Binder variants against a Chloroflexota deazaflavin-dependent oxidoreductase

This site asks a binder to cover exposed aromatic and aliphatic side chains while also satisfying lysines, arginines and loops whose backbone offers hydrogen bonds. It belongs to a nitroreductase family deazaflavin-dependent oxidoreductase from a Chloroflexota bacterium, and the binder is a helical miniprotein of 94 residues. Every structure and every effect on binding described here comes from computation, not experiment.

Target sequence: MPVNPTVMKLFSRTHTFWYRVSGGLVGSWIGTPVGLLTTTGRKSGRKYTTPLQPIIDGDNVVFIASNAGHKVHPQWWLNLKANPEATVQIKRDVRQMLAEEATGEERERLWQKAVDQYAGYANYQKTADREIPVVVMKPA

Starting binder: GPREMAKAIKAEYLAVLEYFFKVLREELPQDKAKAYEDAVRKSPAYDFFLASLNELVKESEDPEKAARALKNAAKAFQDIIMTVLSQVENADEQ

This is the structural model for those sequences.
Amino acid sequence: MPVNPTVMKLFSRTHTFWYRVSGGLVGSWIGTPVGLLTTTGRKSGRKYTTPLQPIIDGDNVVFIASNAGHKVHPQWWLNLKANPEATVQIKRDVRQMLAEEATGEERERLWQKAVDQYAGYANYQKTADREIPVVVMKPA
Amino acid sequence: GPREMAKAIKAEYLAVLEYFFKVLREELPQDKAKAYEDAVRKSPAYDFFLASLNELVKESEDPEKAARALKNAAKAFQDIIMTVLSQVENADEQ
């Protein structure tokens, strides 16, 4: 999976600085494992990969479309609404999956699971003028 | 003591974030780097990050509350960094 060289440089320089400042406690700023969600651009048709915090729910992988609390939906969610087919990679596991938006009681259950994992989602929802989507990736 | 340690951790997180902004300014066109930094500083993730760091210091002598605040700060920091990196990676119109 190719990563933009600029992105790699931004990451590596920041990580090296943190390593030096922390006295060698490398990786402590990387919390839970990152899920790599690859969606199809709704206008371009190109593939876009977004690193996201995954919430595991049985065979499903759940992503919260919070966009770090910004008021607009993230691009990956807009892409999935147009084309629900996606690839999800967690560590070495690469899966073809289909996106669905959780609603009703299922949404509330998964929202609480996400908030239990990261309380910031509840904070983001307090200031959002939109209901933050809970996106369920199901095995294809 | 616990309060001094909490203050040091807070200072470290803030220093790393400021360094990230410095790296943005050095690696990206000036207008884009500023836009990313401004968006972060206005974001709810940043507000939650600062609040969590302040809670870590405030509750430093309560191990359970301090650990929770630190976890929140770390995850908020991750959300900030990953969001910016994704925006840079996927900057073209999709």

Each round edits the parent sequence, meaning the best binder so far, and is judged against it.

Round 1 makes the edit A76Y in binder helix 4, where the alanine rests against target Y118. Given A76Y, the model would expect essentially unaltered binding, so the parent sequence stays. The tyrosine keeps that contact, reaches target G120 and Y124, and hydrogen bonds to target N123. Elsewhere, binder A45 loses its backbone hydrogen bond to target A68, so gains and losses may cancel.

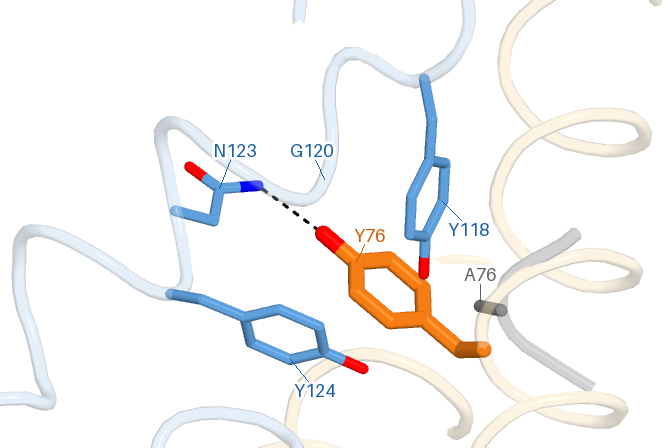
A76Y with target Y118, G120, N123 and Y124, showing the old side chain in gray, the new one in orange and target residues in blue. The close-ups each come from a single predicted structure, whose polar contacts are dashed; some don't hold up in repeat predictions, and the text doesn't count them.

Round 2 tries P44M at the start of binder helix 3, where the proline lies against target G69 and Y124. The model's output for P44M is impaired binding, and the edit is dropped. The mutant cannot be placed reliably on the target, so there are no new contacts to read. A flexible methionine may be a poor substitute for a compact ring that restrains the backbone.

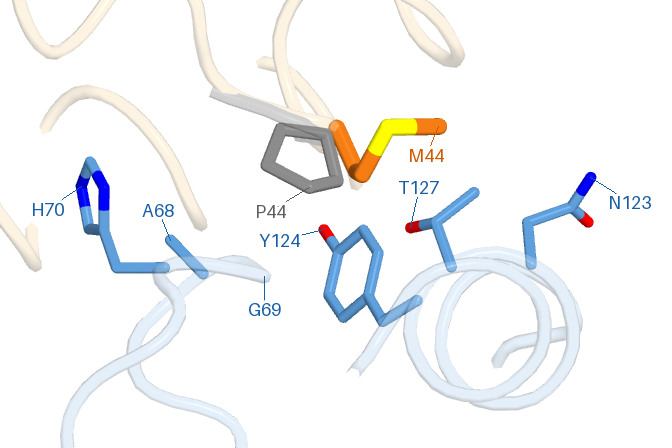
P44M with target A68, G69, H70, N123, Y124 and T127.

Round 3 tries D79V in helix 4. The aspartate touches target A68 and hydrogen bonds to target Y124. Honestly, the mutant looks like a wash in the prediction, and it is not kept. Valine cannot make the hydrogen bond but sits against target A68 and Y118, suggesting that nonpolar contact can stand in for it.

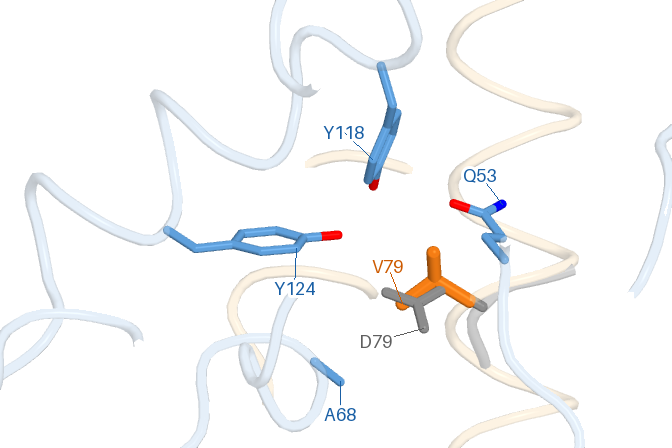
D79V with target Q53, A68, Y118 and Y124.

Round 4 combines A15S+A45R. Binder A15, in helix 1, only grazes target F17, while A45, in helix 3, nestles against target A68 and Y124 and shares a backbone hydrogen bond with A68. The pair leaves the binder far weaker in the model and is discarded. No dependable bound structure emerges. Crowding by arginine in the snug space around A45 is a plausible cause, but neither edit is tested alone.

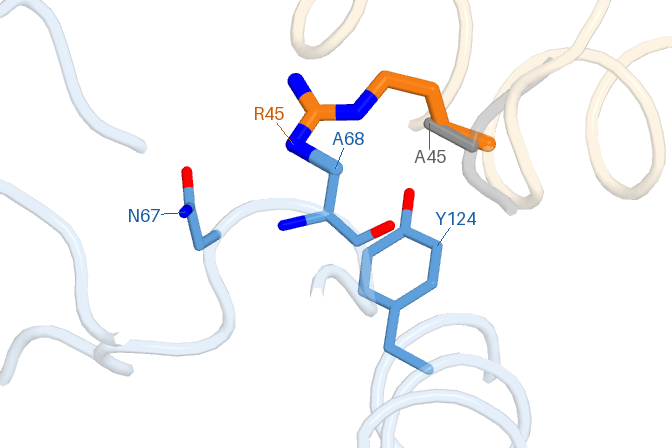
A45R with target N67, A68 and Y124.

Round 5 tries A39F in helix 2, where the alanine scarcely reaches target H70. If A39F is introduced, binding is predicted to improve greatly, and this variant becomes the parent sequence. F39 lies against H70 and makes a backbone hydrogen bond to it, while binder S43 and T83 gain contacts with target H70 and N67, respectively. The ring probably fills a gap and settles the binder against this target loop.

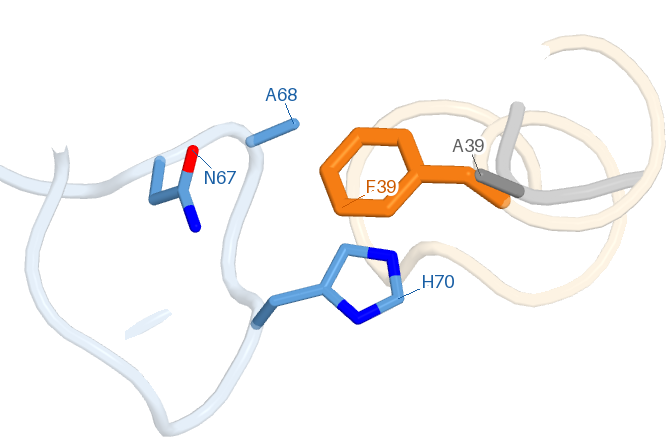
A39F with target N67, A68 and H70.

Round 6 tries P44I, with the proline still touching target G69 and Y124. Given this edit, the model would expect sharply diminished binding, so proline stays. The placement of the mutant is too uncertain to assign contacts. Isoleucine is nonpolar, like methionine, which suggests that hydrophobicity alone does not replace the shape of proline.

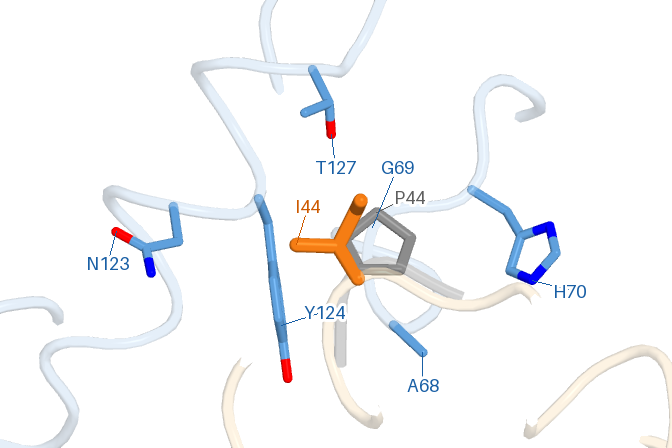
P44I with target A68, G69, H70, N123, Y124 and T127.

Round 7 combines F39Y+E93L. Binder F39 leans on target H70, and E93, at the end of helix 4, hydrogen bonds to the backbone of target R42, K43 and S44 and to the S44 and Y48 side chains. The model reports impaired binding, and neither edit is kept. Y39 retains target H70 and adds a hydrogen bond to N67, though binder T83 loses touch with that asparagine. L93 merely rests on target Y48 and Q75. Losing the glutamate's hydrogen bonds is a likely cost, but the tyrosine may contribute too.

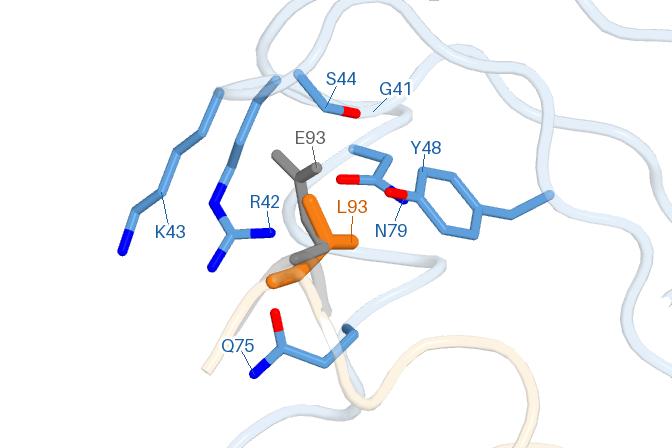
E93L with target G41, R42, K43, S44, Y48, Q75 and N79.

Round 8 combines Y19F+D92E. Binder Y19, in helix 1, covers target T14 and F17, while D92, in helix 4, forms a salt bridge with target R46 and a hydrogen bond with Y48. The modelled double mutant looks no better or worse, and the parent sequence stands. F19 keeps both contacts, and E92 keeps the salt bridge but lets go of target Y48. Preserving the ring and the charge may be enough.

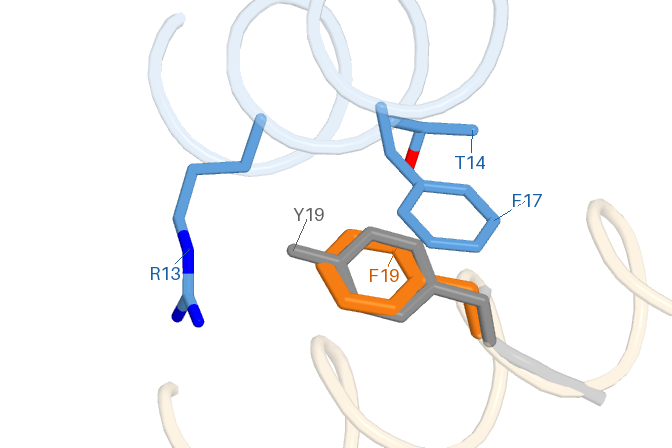
Y19F with target R13, T14 and F17.

Round 9 tries P44N, putting a small polar residue in place of the proline beside target G69 and Y124. P44N leaves a much weaker predicted binder and is rejected. The asparagine finds no lasting contact and the binder shifts, losing the hydrogen bond from its A45 to target A68, the contact from its S43 to target H70, and the salt bridge from its E27 to target K9. Proline may therefore help position much more than its own side chain.

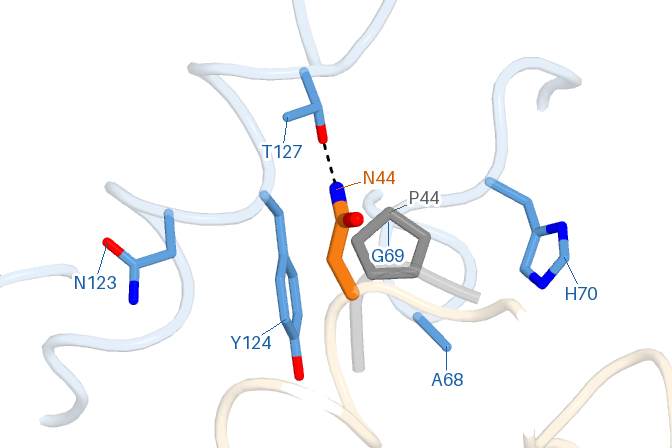
P44N with target A68, G69, H70, N123, Y124 and T127.

Round 10 tries Y13L in helix 1, where the tyrosine of the current parent sequence touches target V26. If Y13L is introduced, binding is expected to improve, and the edit is carried forward. Leucine contacts target W18 instead. The smaller aliphatic side chain probably fits against the indole more comfortably, with no hydroxyl to accommodate.

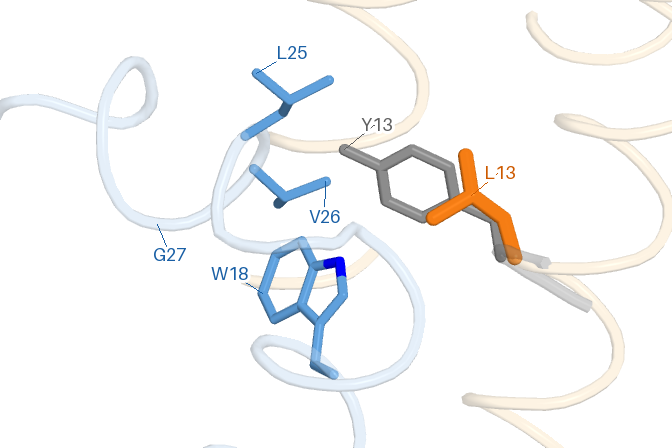
Y13L with target W18, L25, V26 and G27.

Round 11 tries A74M in helix 4, where the alanine is at the edge of contact with target W18, W29 and I30. Given A74M, the model would expect much the same binding, and alanine stays. Methionine does reach W18, but the added contact may only repay the cost of ordering a flexible side chain.

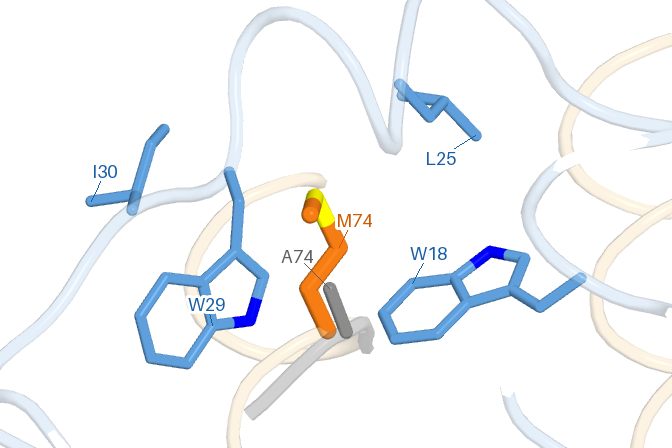
A74M with target W18, L25, W29 and I30.

Round 12 tries P44H, replacing the proline against target G69 and Y124 with an aromatic side chain. The model's output is severely impaired binding, and the edit is dropped. Histidine keeps both contacts and adds a hydrogen bond to target T127, so the contacts do not explain the result. As with methionine, isoleucine and asparagine, the loss of proline's backbone restraint is a reasonable inference.

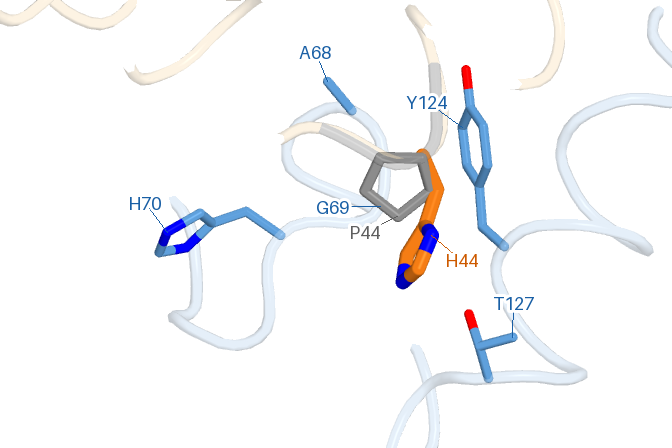
P44H with target A68, G69, H70, Y124 and T127.

Round 13 combines F77L+S86G in helix 4. Binder F77 presses on target W18, and S86 just brushes target T50 and W76. This mutant looks like an improvement in the prediction and becomes the parent sequence. L77 still meets W18, and G86 remains marginal to T50. Binder Y19 gains contact with target R13, while P44 loses contact with target Y124. Smaller side chains may let the helix seat better, but the contacts say little and neither edit can take the credit alone.

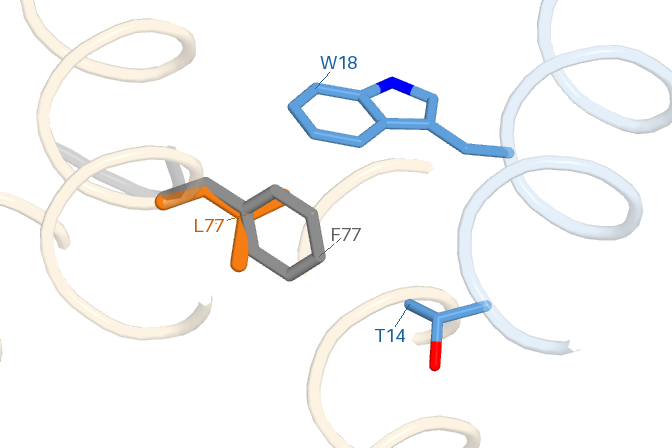
F77L with target T14 and W18.

Round 14 tries L85V in helix 4, where the leucine sits among target V7, L10, F11 and P51. L85V leaves an about equally good binder in the model and is not adopted. Valine reaches only V7 and P51, while binder I81 picks up target T14. That neighboring contact may make up for the shorter side chain.

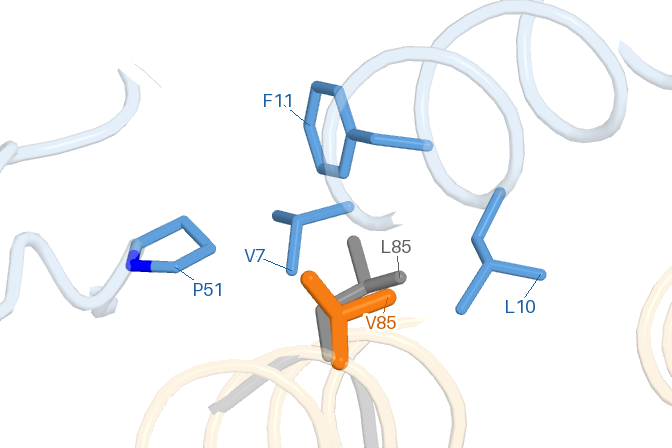
L85V with target V7, L10, F11 and P51.

Round 15 combines V88I+N90H, further along helix 4. Binder V88 touches target V7 and L10, while N90 lies against target Y48 and Q75 and hydrogen bonds to T50 and N79. If both edits are introduced, predicted binding stays about the same, so the parent sequence is unchanged. I88 keeps only V7, and H90 keeps every partner except T50. The lost contacts appear dispensable, although opposing effects of the two edits cannot be excluded.

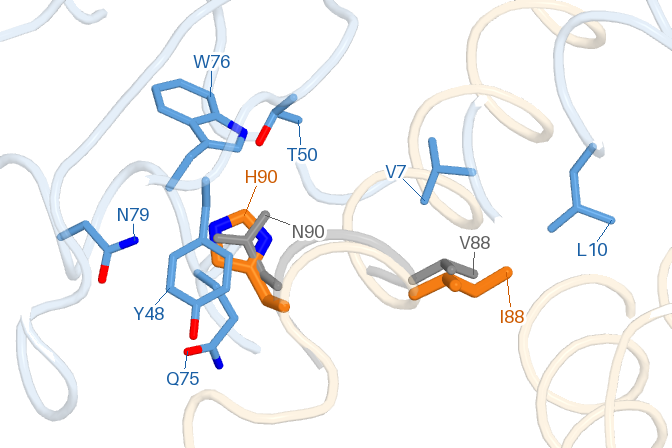
V88I+N90H with target V7, L10, Y48, T50, Q75, W76 and N79.

Round 16 tries Y19F alone, with the tyrosine now against target R13, T14 and F17. Given Y19F, the model would expect practically unaltered binding, and tyrosine stays. Phenylalanine meets the same residues, which suggests, in line with round 8, that the hydroxyl adds little.

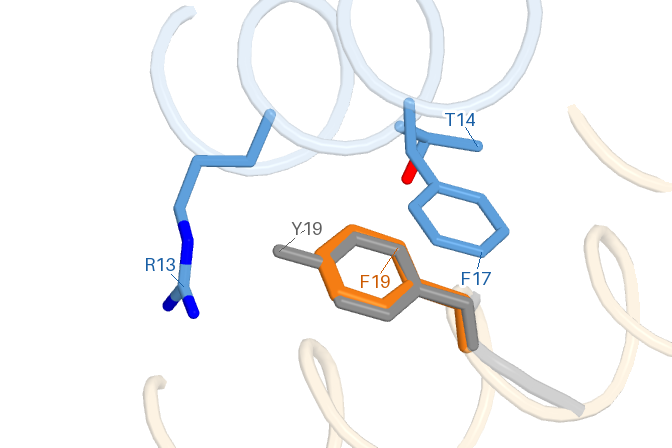
Y19F with target R13, T14 and F17.

Round 17 tries E12F in helix 1, where the glutamate touches target V21. The model reports little change in binding, and the edit is not kept. The ring spreads over target V21, S22 and V26, while binder Y19 loses target R13. Extra nonpolar coverage at this end of the site seems to bring no net benefit.

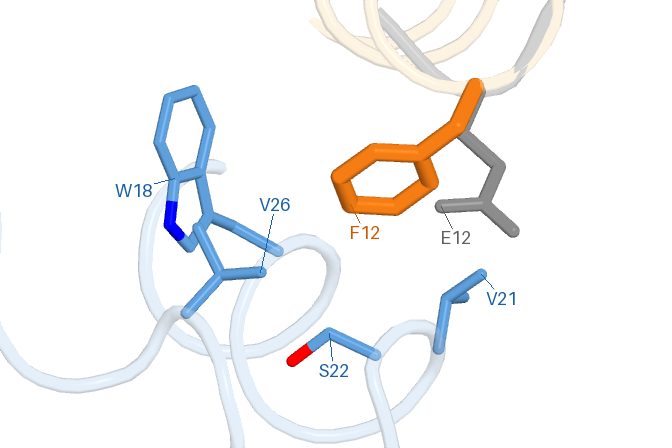
E12F with target W18, V21, S22 and V26.

Round 18 tries V16A in helix 1, where the valine rests on target F17 and W18. The mutant looks like a wash in the model, and valine stays. Alanine still touches both rings, although binder Y19 again loses target R13. The helix probably runs close enough here for a methyl group to suffice.

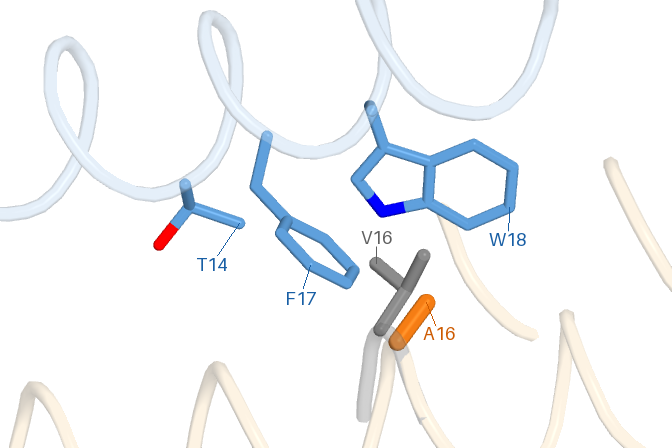
V16A with target T14, F17 and W18.

The best design overall carries Y13L+A39F+F77L+S86G. It is predicted to bind far better than the starting binder, and its interface is modelled with confidence.

Final binder: GPREMAKAIKAELLAVLEYFFKVLREELPQDKAKAYEDFVRKSPAYDFFLASLNELVKESEDPEKAARALKNAAKALQDIIMTVLGQVENADEQ

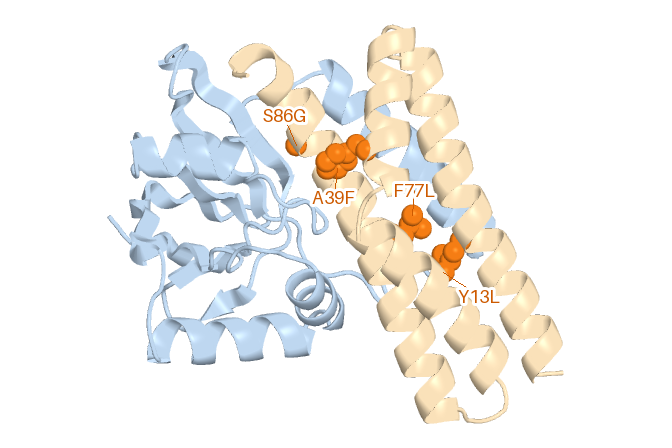
The whole final complex, with the target in pale blue, the binder in pale orange and the side chains that differ from the start as orange spheres.

The predictions favor, above all, a close fit to the target loop from N67 to H70. On the binder, that means an aromatic ring at position 39 against target H70, proline at 44 against target G69, and probably a small residue at 45, whose backbone pairs with target A68. Around target W18 they favor moderately sized aliphatic side chains: leucine at binder position 13, and leucine at 77 when accompanied by glycine at 86. Acidic residues meet the target's basic and polar patches, with binder E93 bonding to the target backbone from R42 to S44, D92 pairing with target R46, and the untested E26 and E27 facing the patch formed by target K9 and R13.

Binder positions 12, 16, 19, 74, 76, 79, 85, 88, 90 and 92 tolerate the edits tried without a predicted gain, even where contacts are added. The changes the predictions disfavor are replacing P44 and, on the less certain evidence of paired edits, putting a long charged side chain at 45 or a nonpolar one at 93.